Side-chain substitutions in a minibinder against AmmeMemoRadiSam system protein B

The binder covered a largely helical surface of AmmeMemoRadiSam system protein B from Thermococci, where aromatic and aliphatic side chains lay beside glycines and basic residues. The binder, a 76-residue miniprotein, met this surface with its strands and loops. All interfaces were built by computer and all binding effects were predicted from them, so neither structures nor outcomes were measured.

Target sequence, possibly one domain of the protein: MVIASTDMMHYGYAYGYMPFRARGDDLLGRIREWDFRVIQKILEFDYKGMFDEIRKMDHTMCGPGGVATAIVFSRLSGAVEAEVLHYTTSFEVSRSTDAIVGYVSIVMRKA

Starting binder: SNLLVDVELDDDGELVATVLDEDRRGVELYIVMLWEDDFGESIYLVKYLDKDGEWEPVAAVHIDADKNVTILLANN

Predicted structure:
């Protein structure tokens, strides 16, 4: 069993990264959708596709190399299933829309 | 079995793996590139030859375009 945790999008004026705009109640959903384009590649054990998506989106994900090595080791250890354990944003704590960070934890395991 | 190794880039930019376990210095290591893209990303696997003659993974390594190295050890 391998667990990968990392920071995803760094959204907002404070980060100089606003690939879209949305109303307050839609914003968190749009951020999640954005992050899940990358997360989906991770769930497929597709580290090549993960790097491709990050590049296309100019995504601000932290530590993609660490996630890539986790994918490699999980597969070598017989992992066939990947699942998001938790996804949240900094808004859950800070209540700020000027700077929002997505967070994900993913488990990779045998069936 | 657990094998303690260190992995780093040498002065020529080549990966070098070293057995840290003093009692296991004679253990044979093998480094293989799993993937490299046109943008400077690369991934390697480090294996060791165990006492039964089987190659066992001990580390996965990612190197980015700026030569930053990320290592995941099998038993950490």
């Amino acid at each position: 069993m391998v667990i990968a945790s990392t920071d995803m999008m760094h959204y907002g004026y404070a980060y100089g990264y606003m690939p879209f705009r949305a109303r307050g109640d839609d914003l968190l959903g749009r951020i999640r959708e954005w992050d899940f384009r990358v997360i989906q590649k991770i769930l497929e054990f597709d580290y090549k596709g993960m790097f491709d998506e990050i590049r296309k989106m100019d995504h601000t994900m932290c530590g993609p190399g660490g996630v890539a090595t986790a994918i490699v080791f999980s597969r070598l250890s017989g992992a066939v299933e990947a699942e998001v354990l938790h996804y949240t944003t900094s808004f859950e704590v800070s209540r700020s829309t000027d700077a929002i960070v997505g967070y994900v934890s993913i488990v990779m395991r045998k069936a | 079995s657990n094998l303690l190794v260190d992995v780093e880039l040498d002065d020529d930019g080549e990966l070098v793996a070293t057995v840290l376990d003093e009692d296991r210095r004679g253990v044979e290591l093998y480094i293989v590139m799993l993937w490299e893209d046109d943008f400077g990303e690369s991934i390697y696997l480090v294996k060791y030859l165990d006492k039964d003659g089987e190659w066992e993974p001990v580390a996965a390594v990612h190197i980015d375009a700026d030569k930053n190295v990320t290592i995941l050890l099998a038993n950490n």

Each candidate was made from the working design, the best up to that point, and compared with it. All substitutions were in the binder.

1. The first candidate combined p.Phe39Tyr and p.Thr70Val. Phe39, in a loop, lay against target Arg55, and Thr70, in strand 6, against target Gly65. The candidate was a better predicted binder and became the working design. Both new residues kept the same partners, so the contacts did not explain the gain, and neither substitution could be credited alone.

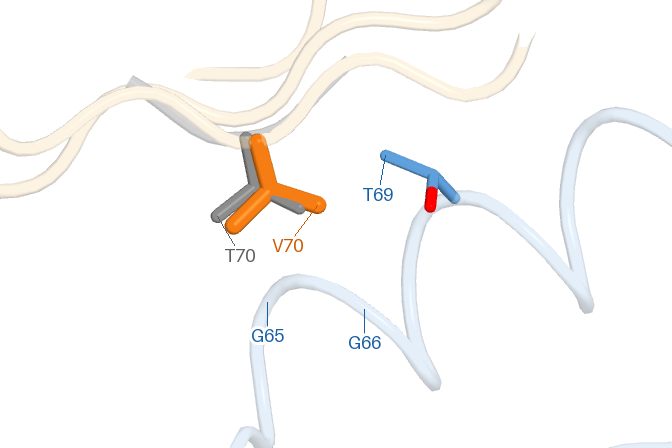
Substitution p.Thr70Val beside target Gly65, Gly66 and Thr69, with the old side chain gray, the new one orange and the target's residues blue. Dashes in these pictures mark polar contacts in a single prediction; the text goes by what most predictions agree on, which may be fewer bonds.

2. Next came p.Tyr39Ala, p.Leu45Tyr and p.Ala74Thr, at positions that touched target Arg55, Leu76 and Phe73, respectively. The modelled interaction became far weaker, and the substitutions were discarded. The binder could no longer be placed reliably. Losing the ring beside Arg55 or crowding Leu76 with a tyrosine might have been responsible, but the effects could not be separated.

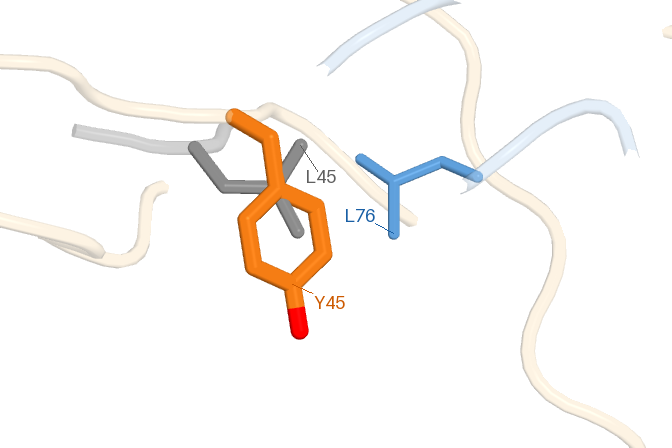
Substitution p.Leu45Tyr beside target Leu76.

3. Leu72 in strand 6, which rested on target Thr69, Ala70 and Phe73, underwent p.Leu72Met. Predicted binding was essentially unchanged, and leucine stayed. Methionine reached the same residues, suggesting that a flexible chain of similar bulk could fill this space equally well.

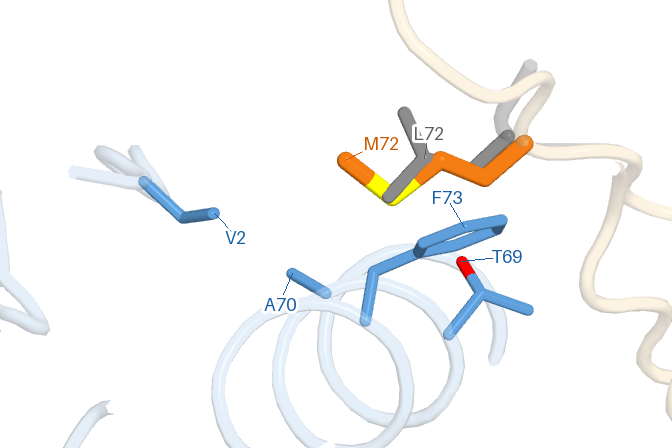
Substitution p.Leu72Met with target Val2, Thr69, Ala70 and Phe73.

4. The substitution p.Leu34Thr shortened a strand 3 side chain that contacted target Val72. Its predicted effect was negative, and it was dropped. Thr34 only grazed Val72, and binder Ala60 lost its contact with that residue, although binder Val70 gained one with target Gly66. The shorter, more polar threonine probably covered the hydrophobic valine less well.

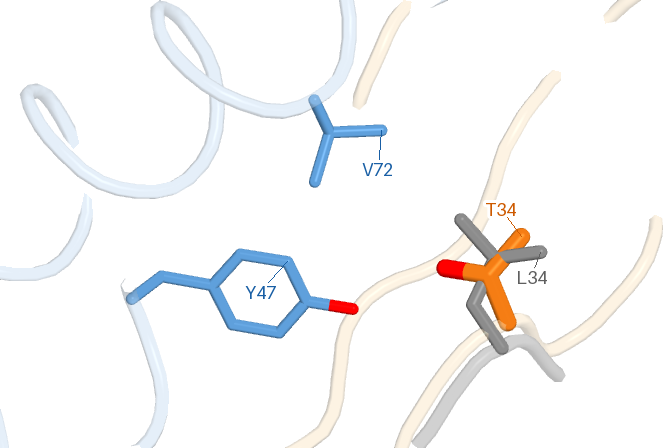
Substitution p.Leu34Thr near target Tyr47 and Val72.

5. In strand 5, p.His62Ile replaced a histidine that lay against target Phe51 and Gly65. This candidate was a much poorer predicted binder and was set aside. It had no dependable modelled position on the target. A flat imidazole ring may have fitted between the phenylalanine and the glycine in a way that branched isoleucine could not.

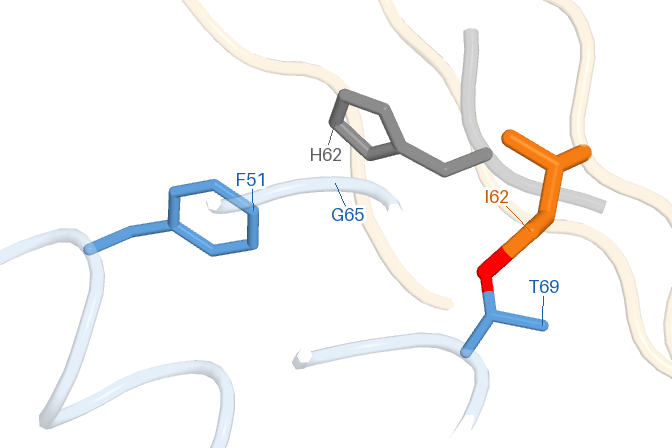
Substitution p.His62Ile with target Phe51, Gly65 and Thr69.

6. Val58, also in strand 5, only brushed target Phe73 before p.Val58Leu was introduced. The modelled interaction weakened, so valine was retained. Leu58 made no consistent contact with the target, and neighbouring binder Pro57 lost its hold on target Leu76. Because valine favors strands more than leucine does, a local shift of the strand was a plausible cause.

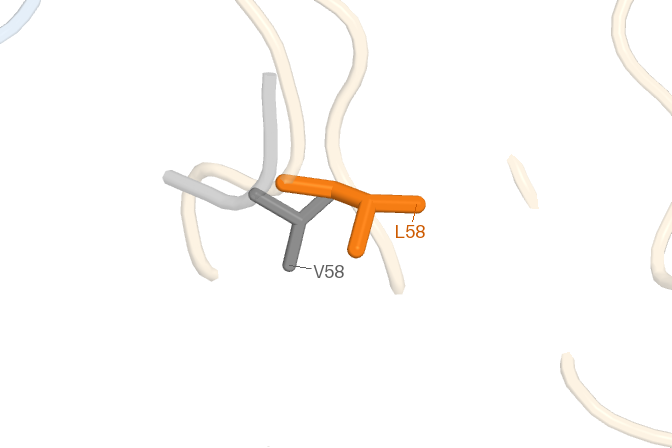
Substitution p.Val58Leu, with no target residue close enough to be drawn.

7. The pair p.Arg24Ala and p.Val27Gln altered loop residues that had no lasting contact with the target. The predicted effect was neutral, and neither was kept. The new residues also stayed clear of the interface, which probably explained why these changes in charge and polarity mattered so little.

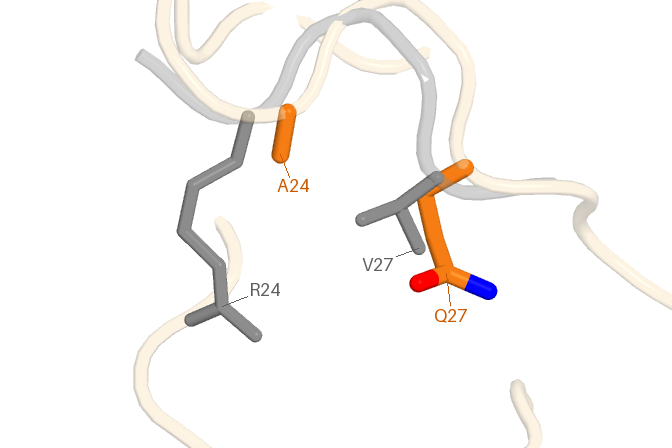
Substitutions p.Arg24Ala and p.Val27Gln, with no target residue near enough to be drawn.

8. This candidate carried p.Ala60Lys and p.Val70His. Ala60 sat against target Thr69 and Val72, and Val70 against target Gly65. The predicted effect was strongly negative, and the working design stood. No trustworthy binding arrangement emerged. Both substitutions put larger side chains where the sheet approached the target helix closely, so crowding was likely, though either could have caused it.

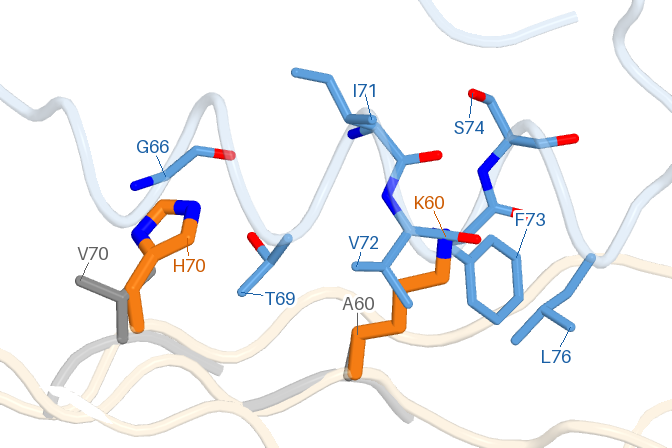
Substitutions p.Ala60Lys and p.Val70His, laid onto the earlier design's pose, with target Gly66, Thr69, Ile71, Val72, Phe73, Ser74 and Leu76.

9. Trp35 in strand 3 spanned target Tyr47, Lys48 and Phe51, and p.Trp35Phe gave it a smaller ring. The result was a poorer predicted binder, so tryptophan remained. Phe35 touched the same residues, but presumably covered less of the aromatic rings and the lysine's hydrocarbon chain than the broad indole had.

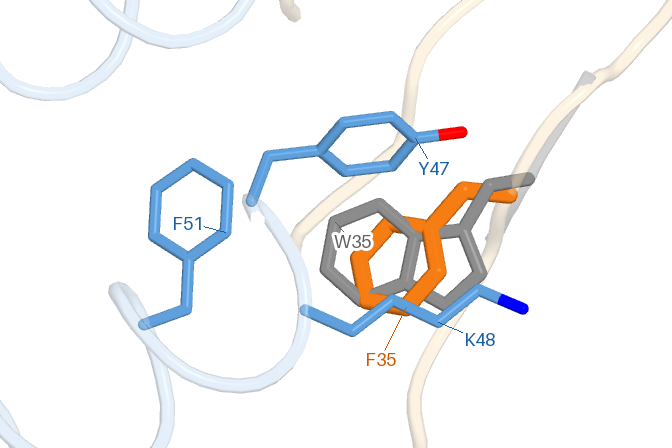
Substitution p.Trp35Phe with target Tyr47, Lys48 and Phe51.

10. With p.Val70Ser, the residue facing target Gly65 became smaller and polar. The modelled interaction grew stronger, and the substitution was carried forward. Ser70 still lay against Gly65. Glycine leaves the helix backbone exposed, and a small, unbranched side chain may have approached it more comfortably. A hydroxyl alone seemed an incomplete explanation, since the original threonine also had one.

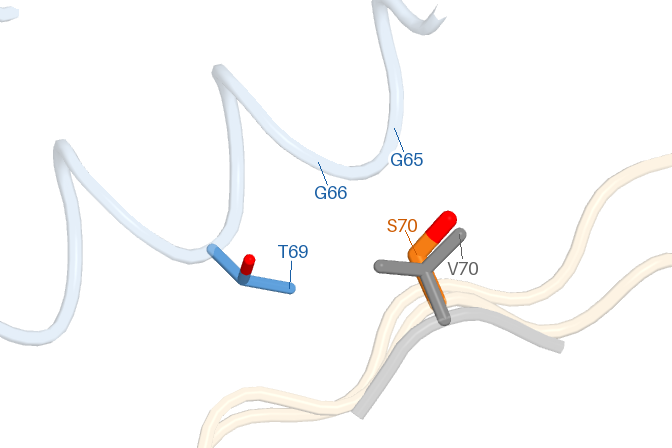
Substitution p.Val70Ser beside target Gly65, Gly66 and Thr69.

11. The substitutions p.Ala59Lys, p.Val61Ser and p.Leu72Phe were made together. Ala59 and Val61 had only glancing contacts with target Phe73 and Thr69, respectively, whereas Leu72 rested on target Thr69, Ala70 and Phe73. The candidate was a far poorer predicted binder and was not kept. Its placement on the target was uncertain. A rigid ring at 72 may have been too bulky, or the other changes may have unsettled strand 5.

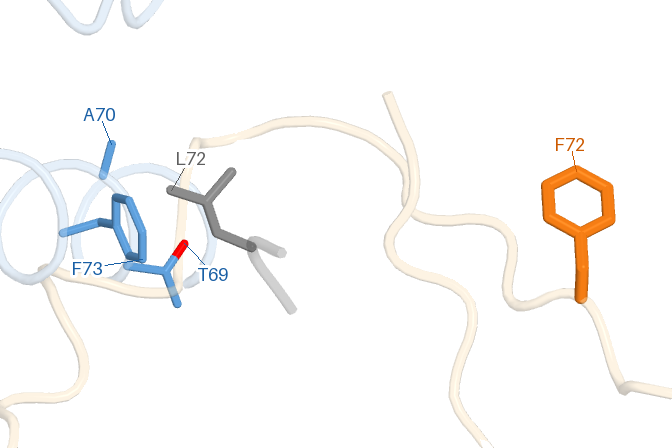
Substitution p.Leu72Phe, laid onto the earlier design's pose, with target Thr69, Ala70 and Phe73.

12. Binder Leu73, in strand 6, had no persistent target contact when it underwent p.Leu73Gln. The predicted effect was negative, and leucine was retained. Gln73 made only a faint contact with target Phe73, which did not account for the loss. The leucine may have supported the binder's own fold.

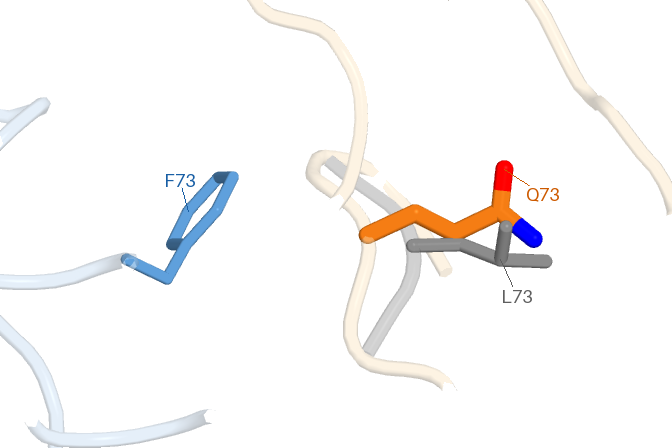
Substitution p.Leu73Gln near target Phe73.

13. In strand 5, p.Pro57Val replaced a proline that touched target Leu76. This gave a better predicted binder, which became the working design. Val57 kept Leu76 and also reached target Phe73, although binder Ala60 lost contact with target Val72. Valine probably suited both the hydrophobic patch and the strand, where proline lacks a backbone NH for hydrogen bonding.

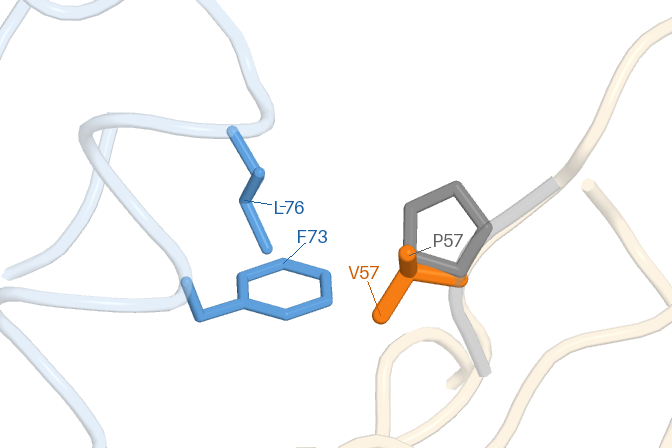
Substitution p.Pro57Val with target Phe73 and Leu76.

14. The next candidate combined p.Trp35Val, p.Val61Ser and p.His62Asn. Trp35 covered target Tyr47, Lys48 and Phe51, Val61 skimmed target Thr69, and His62 met target Phe51 and Gly65. The modelled interaction weakened greatly, and the set was discarded. No convincing complex was obtained. Removing both rings from around Phe51 was a likely cause, consistent with candidates 5 and 9, although Ser61 could have contributed.

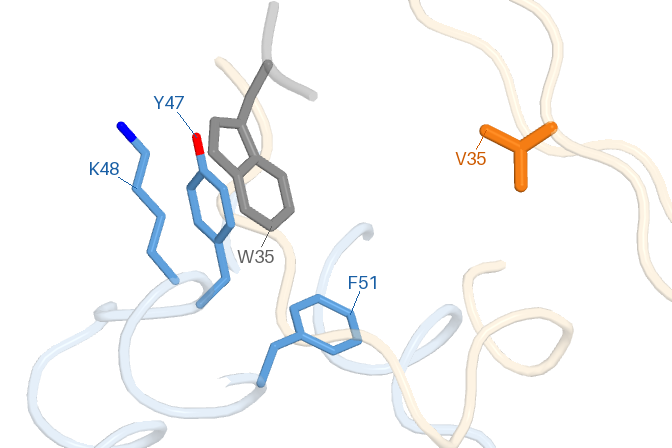
Substitution p.Trp35Val, laid onto the earlier design's pose, with target Tyr47, Lys48 and Phe51.

15. Here p.Glu41Asp and p.Leu45Val in strand 4 accompanied p.Leu72Gln. Glu41 touched target Phe51, Leu45 touched target Leu76, and Leu72 at this stage touched target Thr69 and Phe73. The predicted effect was positive, and all were carried forward. Asp41 kept Phe51 and added a salt bridge to target Arg55, Val45 kept Leu76, and Gln72 reached target Ala70 as well as Thr69 and Phe73. Binder Ala60 regained target Val72 and Phe73. The new charge pair and closer seating of the sheet may both have helped, but no substitution was tested alone.

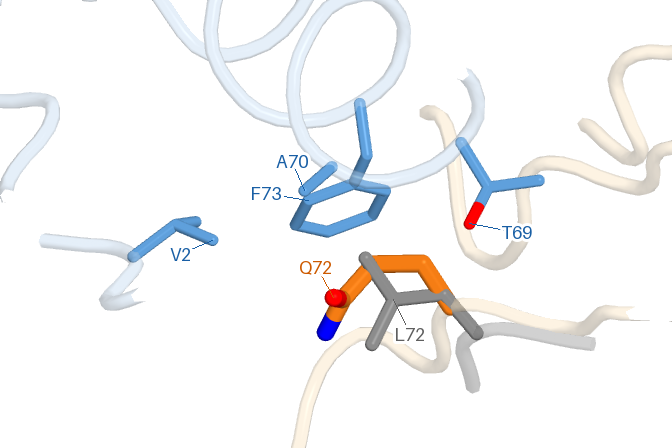
Substitution p.Leu72Gln with target Val2, Thr69, Ala70 and Phe73.

16. The substitution p.Ala74Asn enlarged a loop residue that lay against target Phe73. The modelled interaction remained about as strong, and alanine stayed. Asn74 kept the same contact, suggesting that this position had room for an amide but gained nothing from it.

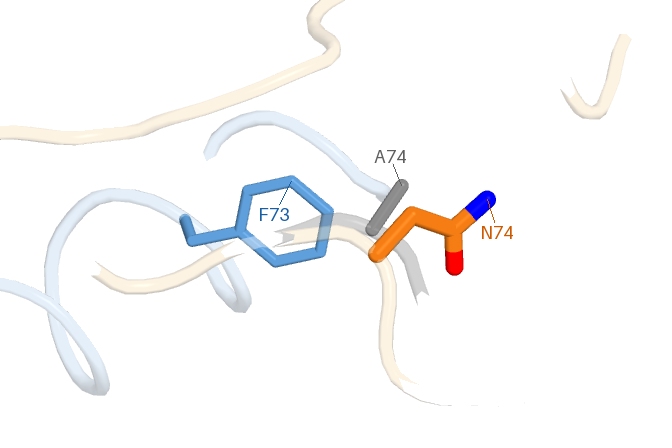
Substitution p.Ala74Asn beside target Phe73.

Candidate 15 was the best overall and a far better predicted binder than the starting design, with a confidently modelled interface. It carried p.Phe39Tyr, p.Glu41Asp, p.Leu45Val, p.Pro57Val, p.Thr70Ser and p.Leu72Gln.

Final binder: SNLLVDVELDDDGELVATVLDEDRRGVELYIVMLWEDDYGDSIYVVKYLDKDGEWEVVAAVHIDADKNVSIQLANN

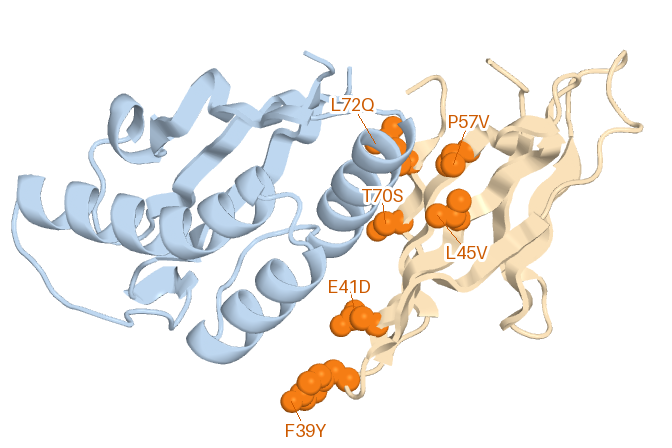
The whole final complex, with the target pale blue, the binder pale orange and the side chains that differ from the start as orange spheres.

The predictions favored rings around target Phe51: binder Trp35, which also covered target Tyr47 and Lys48, and binder His62, which reached target Gly65. Target Arg55 was met by the ring of binder Tyr39 and by salt bridges from binder Asp37 and Asp41. Aliphatic residues suited the hydrophobic patch, with binder Ile43 on target Tyr47 and Val72, Val45 on target Leu76, and Val57 on target Phe73 and Leu76. Small residues were favored close to the helix: binder Ala60 over target Thr69, Val72 and Phe73, and binder Ser70 against target Gly65, with a hydrogen bond to the target's Gly66 backbone in the final model. Binder position 72 accommodated leucine, methionine or glutamine.

The predictions argued against shrinking Trp35, exchanging His62 for isoleucine, or making the tested substitutions at binder Leu34, Val58 and Leu73, even though these last residues had little or no target contact in the final model. Bulkier side chains at binder positions 45, 60, 70 and 72 also appeared best avoided, although that evidence came only from combined substitutions.